# Fitting an antibody to the lysine-rich face of sulfiredoxin

A lone tyrosine sits among the lysines and arginines of one patch on sulfiredoxin, an enzyme that repairs overoxidized peroxiredoxins. Here that patch, on a sulfiredoxin from Panarthropoda, is the target for an antibody Fv. All structures and binding effects are computed rather than measured, so they may be mistaken.

The target sequence is: MLKTSRLIYLSRRMTSIHAGNITEVHEMPFSEIIRPFKPELDEKKVKSLMKTLSDPETADQVPPIDVLWITGREGGNYYYSFGGCHRYTAHQRLKSEFVKVKLVKSTVQDLRCYLGSSTPDLK

The starting antibody is: VH: EVQLVESGGGLVKPGGSLKLSCAASGFTLSDFDMSWVRQSPEKRLEWVATIGNNNGWTYYPDSVKGRFTISRDNAKNTLYLQMSSLRSDDTAIYYCTREYSPKNPKGYWGQGTILTVSS VL: DIVVTQSPKFMSTSAGDRVSITCKARQDILKFLNWYQQKPGQSPKLLIYRANKRQTGVPDRFTGSGSGTDFTLTISSVQSEDVADYFCQQEFTDYLTFGAGTKLELK

In silico complex, binder last:
Amino acid sequence: MLKTSRLIYLSRRMTSIHAGNITEVHEMPFSEIIRPFKPELDEKKVKSLMKTLSDPETADQVPPIDVLWITGREGGNYYYSFGGCHRYTAHQRLKSEFVKVKLVKSTVQDLRCYLGSSTPDLK
Amino acid sequence: EVQLVESGGGLVKPGGSLKLSCAASGFTLSDFDMSWVRQSPEKRLEWVATIGNNNGWTYYPDSVKGRFTISRDNAKNTLYLQMSSLRSDDTAIYYCTREYSPKNPKGYWGQGTILTVSS
Amino acid sequence: DIVVTQSPKFMSTSAGDRVSITCKARQDILKFLNWYQQKPGQSPKLLIYRANKRQTGVPDRFTGSGSGTDFTLTISSVQSEDVADYFCQQEFTDYLTFGAGTKLELK
């Protein structure tokens, strides 16, 4: 099924993204981001990002992290991240309170492309 | 009042297993990175496990990887360390620790629980 | 693993003296170095985090400094209650490592 493939699903998401002005950059609490998959990291990249983020003159050069914004069946808000593992890890080690994100309004079905049968019942 | 209380230590034979508990109070356990750190009889400190805040990622040094498992029960606000294939050099005081945060820059350590691995 | 090396291992000093304990990392760890104090019979207690920030309740005589690979804990006027073991610890990676410790004694 074309919609069950992660690659095919992502390439066909253009219609589902358009409804929310596609992307908006926000600052959100880092603690609200749910990141299910432990990354494999290049520590040199993480260190470079930590230095860039720590300097106010260069911090804005780091692109926002893509975050899937999902509304649950009872109106709860859930924020999932799957890309940007080095940026995420840099913020985690810096213990950032807030992080620059690009919110993509998404659905539980979108989430199932990543989590499969492990997708929780989001309320 | 933040408190961390370890329990479950004791005497175990080599090759044995034991599960340590750390009861947390005064804060929500899953909001913080939580770790186990041990101190040998020679007073050397060695980190042995971490479980990440909301992401739940676990990390171990090579010395215990595959033998130790950190976990938590959020409903009981309790951290665990499951240990197996125990060796004499696992003998130590085991401390439960909470990482500092920007909002609350206090780091907390429990009083520790003693594991002795001996024939 | 990022090895951190403390010196000295032992220090004997007089009350009121200024003392310094050094921690060297094998690689650049920015400012991600913590200092712990362990008094006899007690668990370790965080003194300094992020190289130079004092934990709540830590007296002003404790100062952390340094970045990169070289870090120092300084006690500006040693008090009798400062007799303890001191440990540095890096948290630059997810694989934490501690120094071997420094025992501070009074003459």
């Amino acid at each position: 099924m074309l919609k069950t493939s992660r690659l095919i699903y992502l390439s066909r998401r253009m219609t589902s993204i358009h409804a929310g002005n596609i992307t908006e950059v926000h600052e959100m609490p880092f603690s609200e981001i749910i990141r299910p998959f432990k990354p494999e990291l290049d520590e040199k990249k993480v260190k470079s990002l930590m230095k860039t983020l720590s300097d106010p003159e260069t911090a804005d050069q780091v692109p926002p992290i893509d975050v899937l914004w999902i509304t649950g069946r009872e109106g709860g808000n859930y924020y999932y991240s799957f890309g940007g593992c080095h940026r995420y890890t840099a913020h985690q080690r810096l213990k950032s309170e807030f992080v620059k994100v690009k919110l993509v309004k998404s659905t539980v079905q979108d989430l199932r492309c990543y989590l499969g049968s492990s997708t929780p019942d989001l309320k | 009042e933040v408190q961390l209380v370890e329990s479950g230590g004791g005497l175990v034979k080599p090759g044995g297993s034991l599960k340590l508990s750390c009861a947390a109070s005064g804060f929500t356990l899953s909001d913080f990175d939580m770790s186990w750190v041990r101190q040998s009889p020679e007073k050397r400190l060695e980190w042995v496990a971490t479980i990440g805040n909301n992401n739940g990622w676990t990390y171990y040094p090579d010395s215990v990887k595959g033998r130790f498992t950190i976990s938590r029960d959020n409903a009981k606000n309790t951290l665990y360390l499951q240990m197996s294939s125990l060796r004499s050099d696992d003998t130590a005081i085991y401390y439960c620790t909470r990482e500092y945060s920007p909002k609350n820059p206090k780091g907390y350590w429990g009083q520790g629980t003693i594991l002795t691995v001996s024939s | 693993d990022i090895v951190v090396t403390q010196s000295p291992k032992f220090m004997s000093t007089s009350a009121g003296d200024r003392v310094s304990i050094t921690c060297k990392a094998r690689q650049d760890i920015l400012k991600f170095l913590n200092w712990y104090q362990q008094k006899p019979g007690q668990s370790p207690k965080l003194l300094i985090y992020r190289a130079n920030k004092r934990q709540t309740g830590v007296p002003d005589r404790f100062t952390g400094s340094g970045s990169g690979t070289d870090f120092t804990l300084t006690i500006s006027s040693v008090q009798s209650e400062d007799v303890a073991d001191y440990f540095c610890q890096q948290e630059f990676t997810d694989y934490l490592t501690f120094g071997a410790g420094t025992k501070l004694e009074l003459k």

Numbering runs sequentially along each chain. Antibody residues are marked heavy or light, and the rest belong to the target. Each variant is compared with the parent sequence, meaning the best design so far.

At the start, the heavy chain covers Y88 and the loop from R35 to P39, and also reaches K95. The light chain meets helical residues including K47, M50, K51, R93 and L94.

## Light D28P

Would binding suffer with light D28P, in CDR-L1? Yes, it is predicted to suffer badly.

The aspartate forms a salt bridge with K51, rests against K47 and hydrogen-bonds to it through its backbone. Proline has no charge and restricts the backbone, either of which could hurt. The variant has no reliable pose to tell us which.

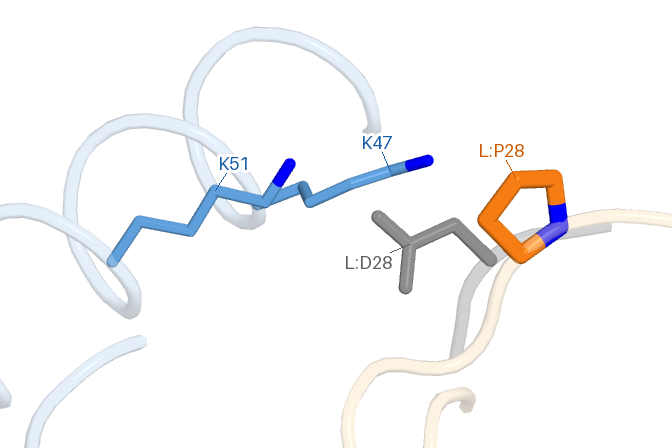
Light D28P is overlaid on the parent's pose near K47 and K51, with the old side chain gray, the new one orange and target residues blue. Here and below, any dashes link polar atoms that lie close in one sampled model; a bond that most other predictions lack is treated as absent in the text.

## Light F92Y

Is it true that light F92Y, in CDR-L3, binds about as well as the parent? No, its predicted binding is worse.

The phenylalanine lies against K47 and M50, and its backbone hydrogen-bonds to R93. Tyrosine adds only a hydroxyl, which may be awkward to accommodate at the ring's tip, but the modelled complex is too uncertain to confirm that.

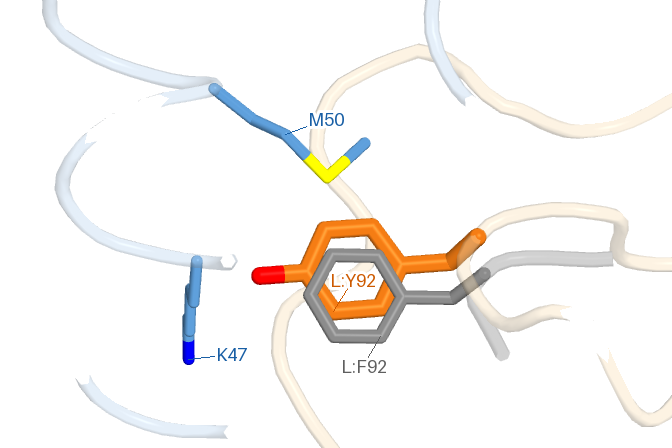
Light F92Y is shown with K47 and M50.

## Light T93R

What should we expect from light T93R, next door? A large drop in predicted binding.

The threonine only grazes E43 and the target's R93. Arginine brings bulk and positive charge toward an already basic surface, a plausible problem, though no dependable pose emerges.

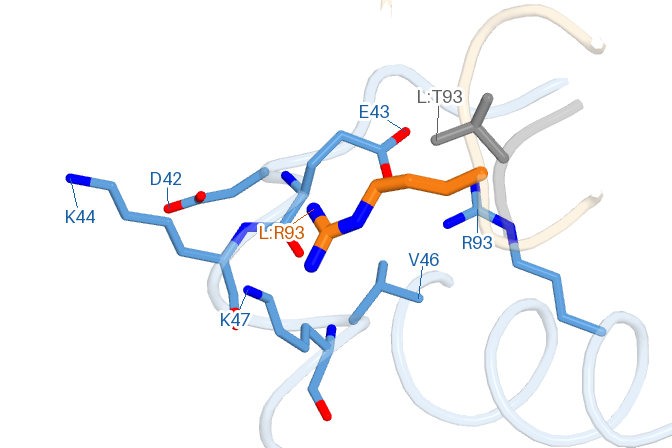
Light T93R is overlaid on the parent's pose near E43, K47 and R93.

## Heavy G52I

Would heavy G52I, in CDR-H2, cost us binding? No, predicted binding improves greatly.

Glycine makes no lasting contact, while isoleucine packs against Q92. Heavy N55 and heavy Y59 gain hydrogen bonds to that same glutamine, and heavy K103 pairs with E97. Light D28 and light R50 each lose a hydrogen bond. The branched side chain probably fills a gap and settles the loop around Q92. This variant becomes the parent.

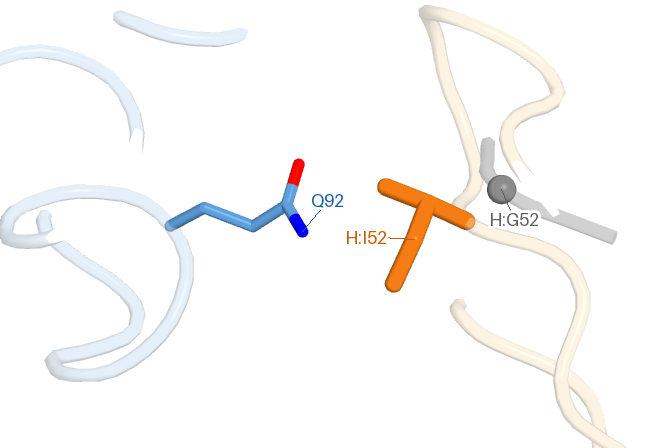
Heavy G52I is shown with Q92.

## Heavy P102M

Does heavy P102M, in CDR-H3, leave binding about equal? No, the variant is predicted to bind better.

Both residues pack against K95, but flexible methionine may follow the lysine's hydrocarbon stem more closely. Light R50 gains contact with L94, while the salt bridge from heavy K103 to E97 disappears. The mutation carries forward.

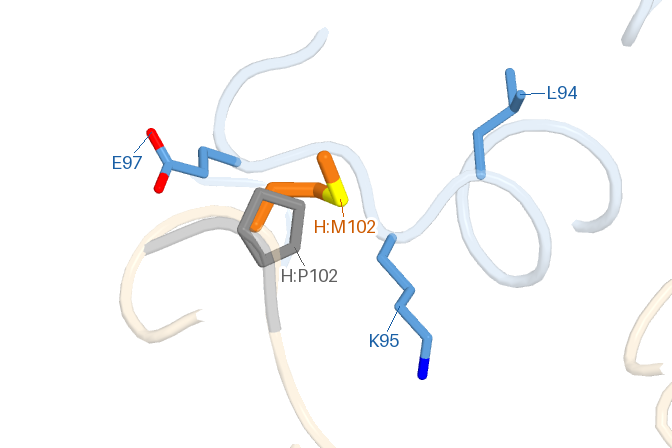
Heavy P102M is shown with L94, K95 and E97.

## Heavy W57D

What is the likely effect of heavy W57D, in CDR-H2? Binding is expected to fall sharply.

The tryptophan spreads across R35, F37, K38, P39 and Y88, and hydrogen-bonds to the R35 backbone. The aspartate variant cannot be placed with confidence. Even beside two basic residues, a small acid seems a poor substitute for that broad ring.

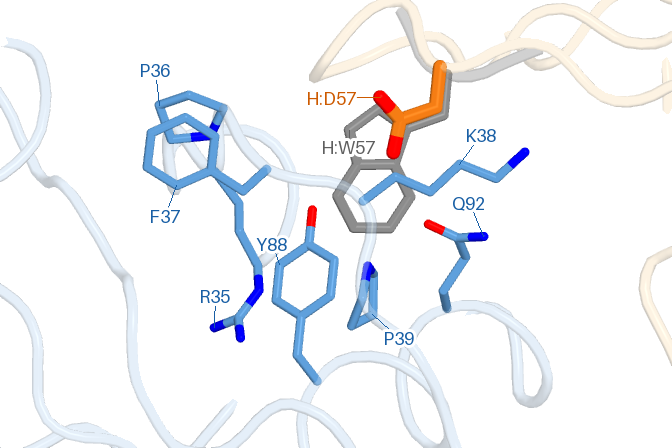
Heavy W57D is overlaid on the parent's pose near R35, F37, K38, P39 and Y88.

## Heavy N54F and light D94K

Would binding suffer with heavy N54F in CDR-H2 and light D94K in CDR-L3? Yes, the predicted loss is large.

Phenylalanine packs against F30 and S31 but gives up the asparagine's hydrogen bonds to Y88 and the F30 backbone. Lysine loses the aspartate's salt bridge with R93 and hydrogen bond to Q92, and puts a like charge near K95. Heavy I52, N55 and Y59 also let go of Q92, although heavy E99 pairs with K95. Either mutation could be responsible.

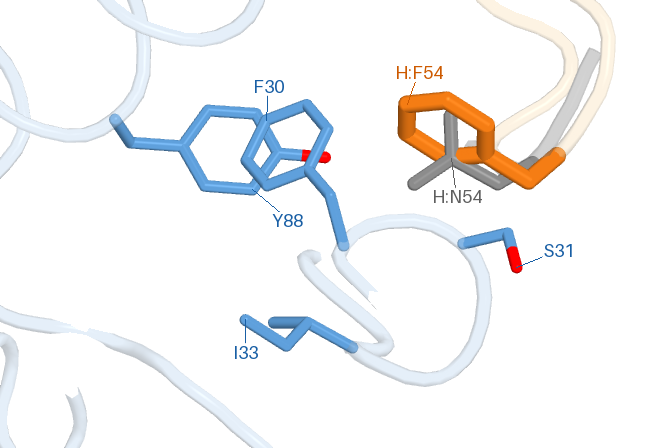
Heavy N54F is shown with F30, S31, I33 and Y88.

## Heavy E99M

Is heavy E99M, in CDR-H3, about level with the parent? Yes, predicted binding is much the same.

The glutamate forms a salt bridge with K95 in the starting design, but in this parent it only brushes the lysine, as does methionine. With just minor packing shifts in the light chain, the charge appears dispensable. The parent stays.

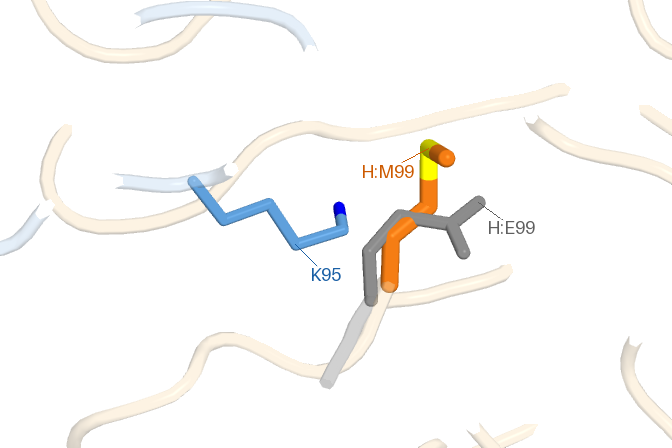
Heavy E99M is shown with K95.

## Heavy Y100D

What does heavy Y100D, one step along, do to binding? It is predicted to weaken it greatly.

The tyrosine packs against K95 and holds it with a backbone hydrogen bond. Aspartate keeps no stable target contact, and light R50 slips off L94. Heavy D33 gains a salt bridge to K95, apparently too little to replace a ring lying against the lysine.

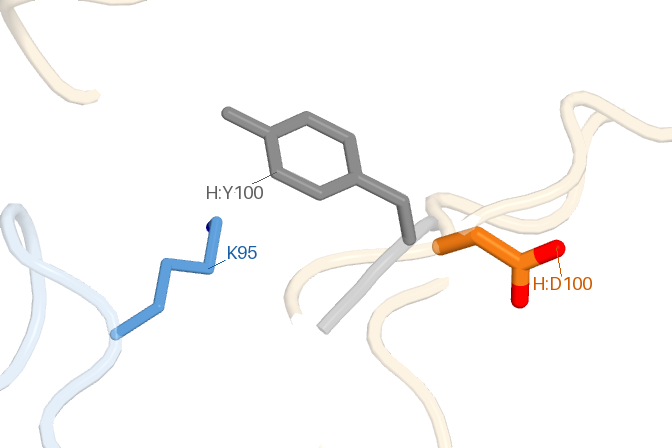
Heavy Y100D is shown with K95.

## Heavy W57Q and light D94N

Would pairing heavy W57Q with light D94N hurt binding? Yes, severely, according to the prediction.

Glutamine replaces the tryptophan's wide footprint with a hydrogen bond to the F37 backbone. Asparagine still bonds to Q92 but cannot form the salt bridge with R93. Heavy N55 and Y59 lose their bonds to Q92 too. The result echoes heavy W57D, but does not separate the two mutations.

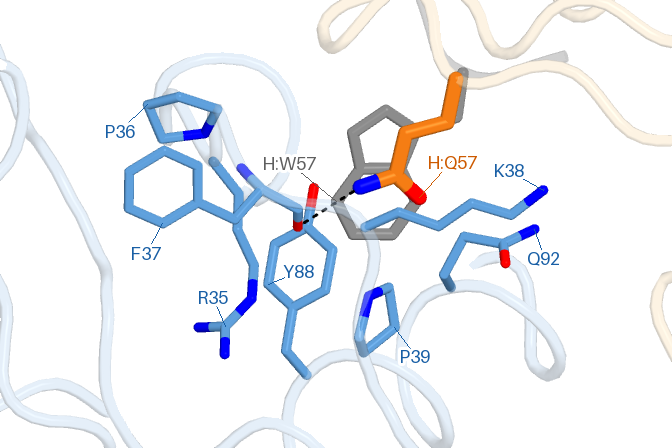
Heavy W57Q is shown with R35, F37, K38, P39 and Y88.

## Light F92S

Does light F92S roughly match the parent? Yes, the two are predicted to bind about equally.

Serine gives up the ring's packing on K47 and M50, and merely skims M50 and R93. Light D28 regains its backbone hydrogen bond to K47, perhaps compensating. Given the tyrosine result in an earlier parent, this position seems to tolerate shrinking better than growing. The phenylalanine stays.

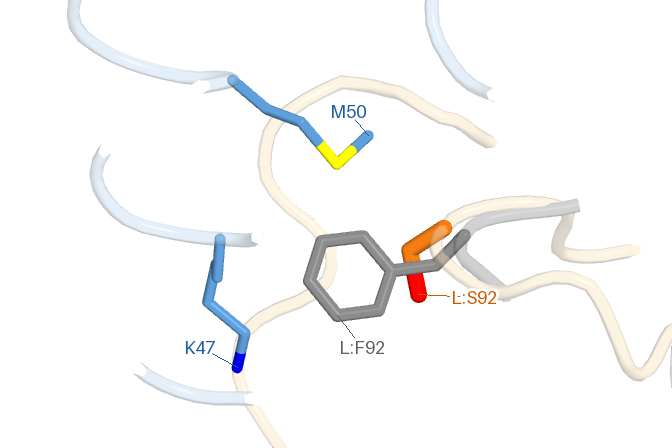
Light F92S is shown with K47 and M50.

## Heavy K106E and light F32M

What should we expect from heavy K106E in CDR-H3 together with light F32M in CDR-L1? Stronger predicted binding.

Neither residue at heavy 106 holds a target contact, and the light-chain methionine packs against M50 and L94 just as phenylalanine does. Heavy D33 gains a salt bridge with K95, light D94 packs against R93, and light D28 loses its packing on K47. A more negative antibody may suit this basic site, or methionine may fit more comfortably, but neither can be credited alone. Both carry forward.

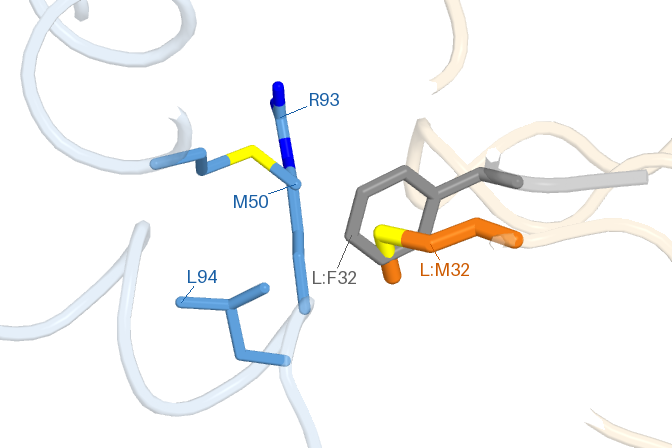
Light F32M is shown with M50, R93 and L94.

## Heavy D33Q

Would binding suffer with heavy D33Q, in CDR-H1? No, it is predicted to hold steady.

The new salt bridge to K95 gives way to a glancing contact. That ion pair seems to contribute little, perhaps because water competes for both charges. The parent is kept.

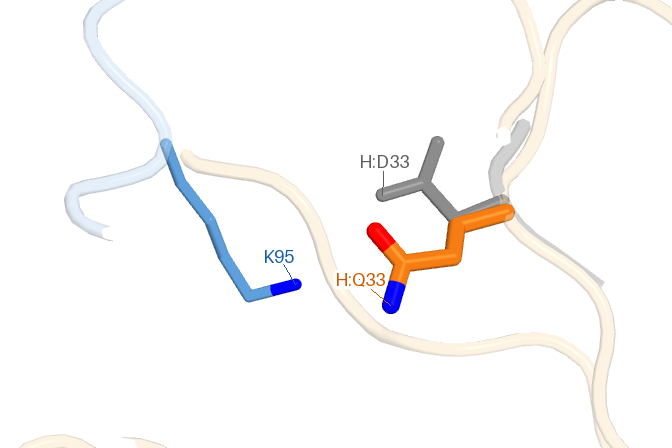
Heavy D33Q is shown with K95.

## Heavy N55Q and heavy M102R

Do heavy N55Q in CDR-H2 and heavy M102R in CDR-H3 together leave binding about equal? No, the variant is predicted to bind far worse.

The longer glutamine keeps the hydrogen bond to Y88 but trades Q92 for R35. Arginine still packs against K95 and bonds to the L94 and K95 backbones, but loses methionine's contact with E97. Heavy Y59 releases Q92, heavy N54 leaves S31, and heavy D33 loses its salt bridge. Disruption around Q92 and extra positive charge near K95 are both possible causes.

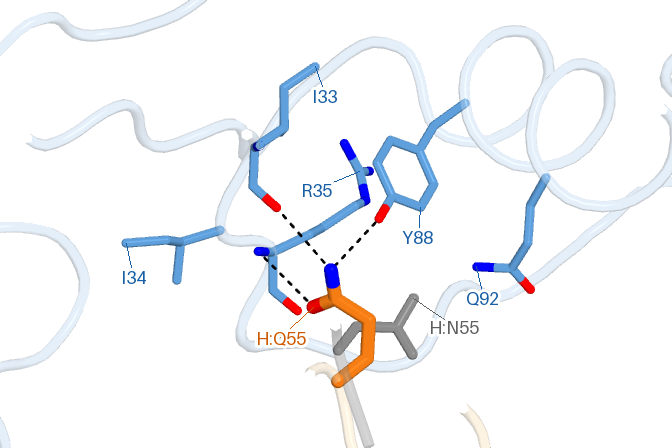
Heavy N55Q is shown with I33, R35, Y88 and Q92.

## What this target wants

The best design carries heavy G52I, P102M and K106E, plus light F32M. It has a confidently modelled interface and is predicted to bind far better than the start.

Its sequence is: VH: EVQLVESGGGLVKPGGSLKLSCAASGFTLSDFDMSWVRQSPEKRLEWVATIINNNGWTYYPDSVKGRFTISRDNAKNTLYLQMSSLRSDDTAIYYCTREYSMKNPEGYWGQGTILTVSS VL: DIVVTQSPKFMSTSAGDRVSITCKARQDILKMLNWYQQKPGQSPKLLIYRANKRQTGVPDRFTGSGSGTDFTLTISSVQSEDVADYFCQQEFTDYLTFGAGTKLELK

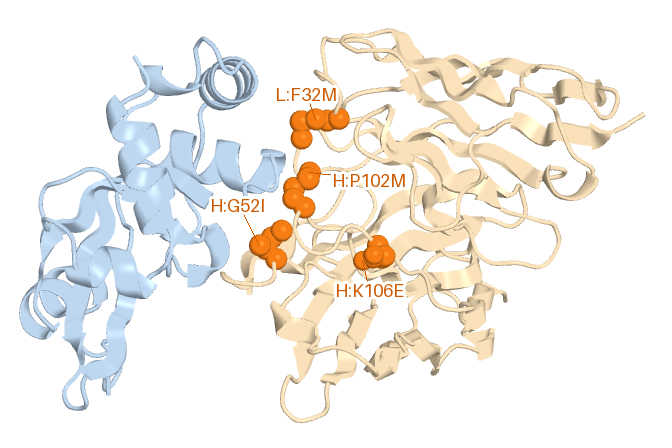
The final complex has the target in pale blue, the antibody in pale orange and the changed side chains as orange spheres.

The predictions favor broad aromatic rings at heavy 57, across Y88 and the R35 to P39 loop, and at heavy 100, against K95. They also favor isoleucine at heavy 52 against Q92, and methionine at heavy 102 beside K95. Light L30 and M32 supply hydrophobic cover around M50.

The best models keep short polar side chains at heavy 54 and 55, with heavy N55 and Y59 bonding to Q92. They keep aspartates at light 28 and 94, facing K51 and R93. The evidence for heavy 54, heavy 55 and light 94 comes only from paired mutations. Heavy 33 and 99 can each lose their charge at little predicted cost, and light 92 accepts serine.

The predictions argue against proline at light 28, tyrosine at light 92 and, more tentatively, new positive charges at the interface. Above all, they discourage trading either key ring for a small acid, however inviting the target's lysines look.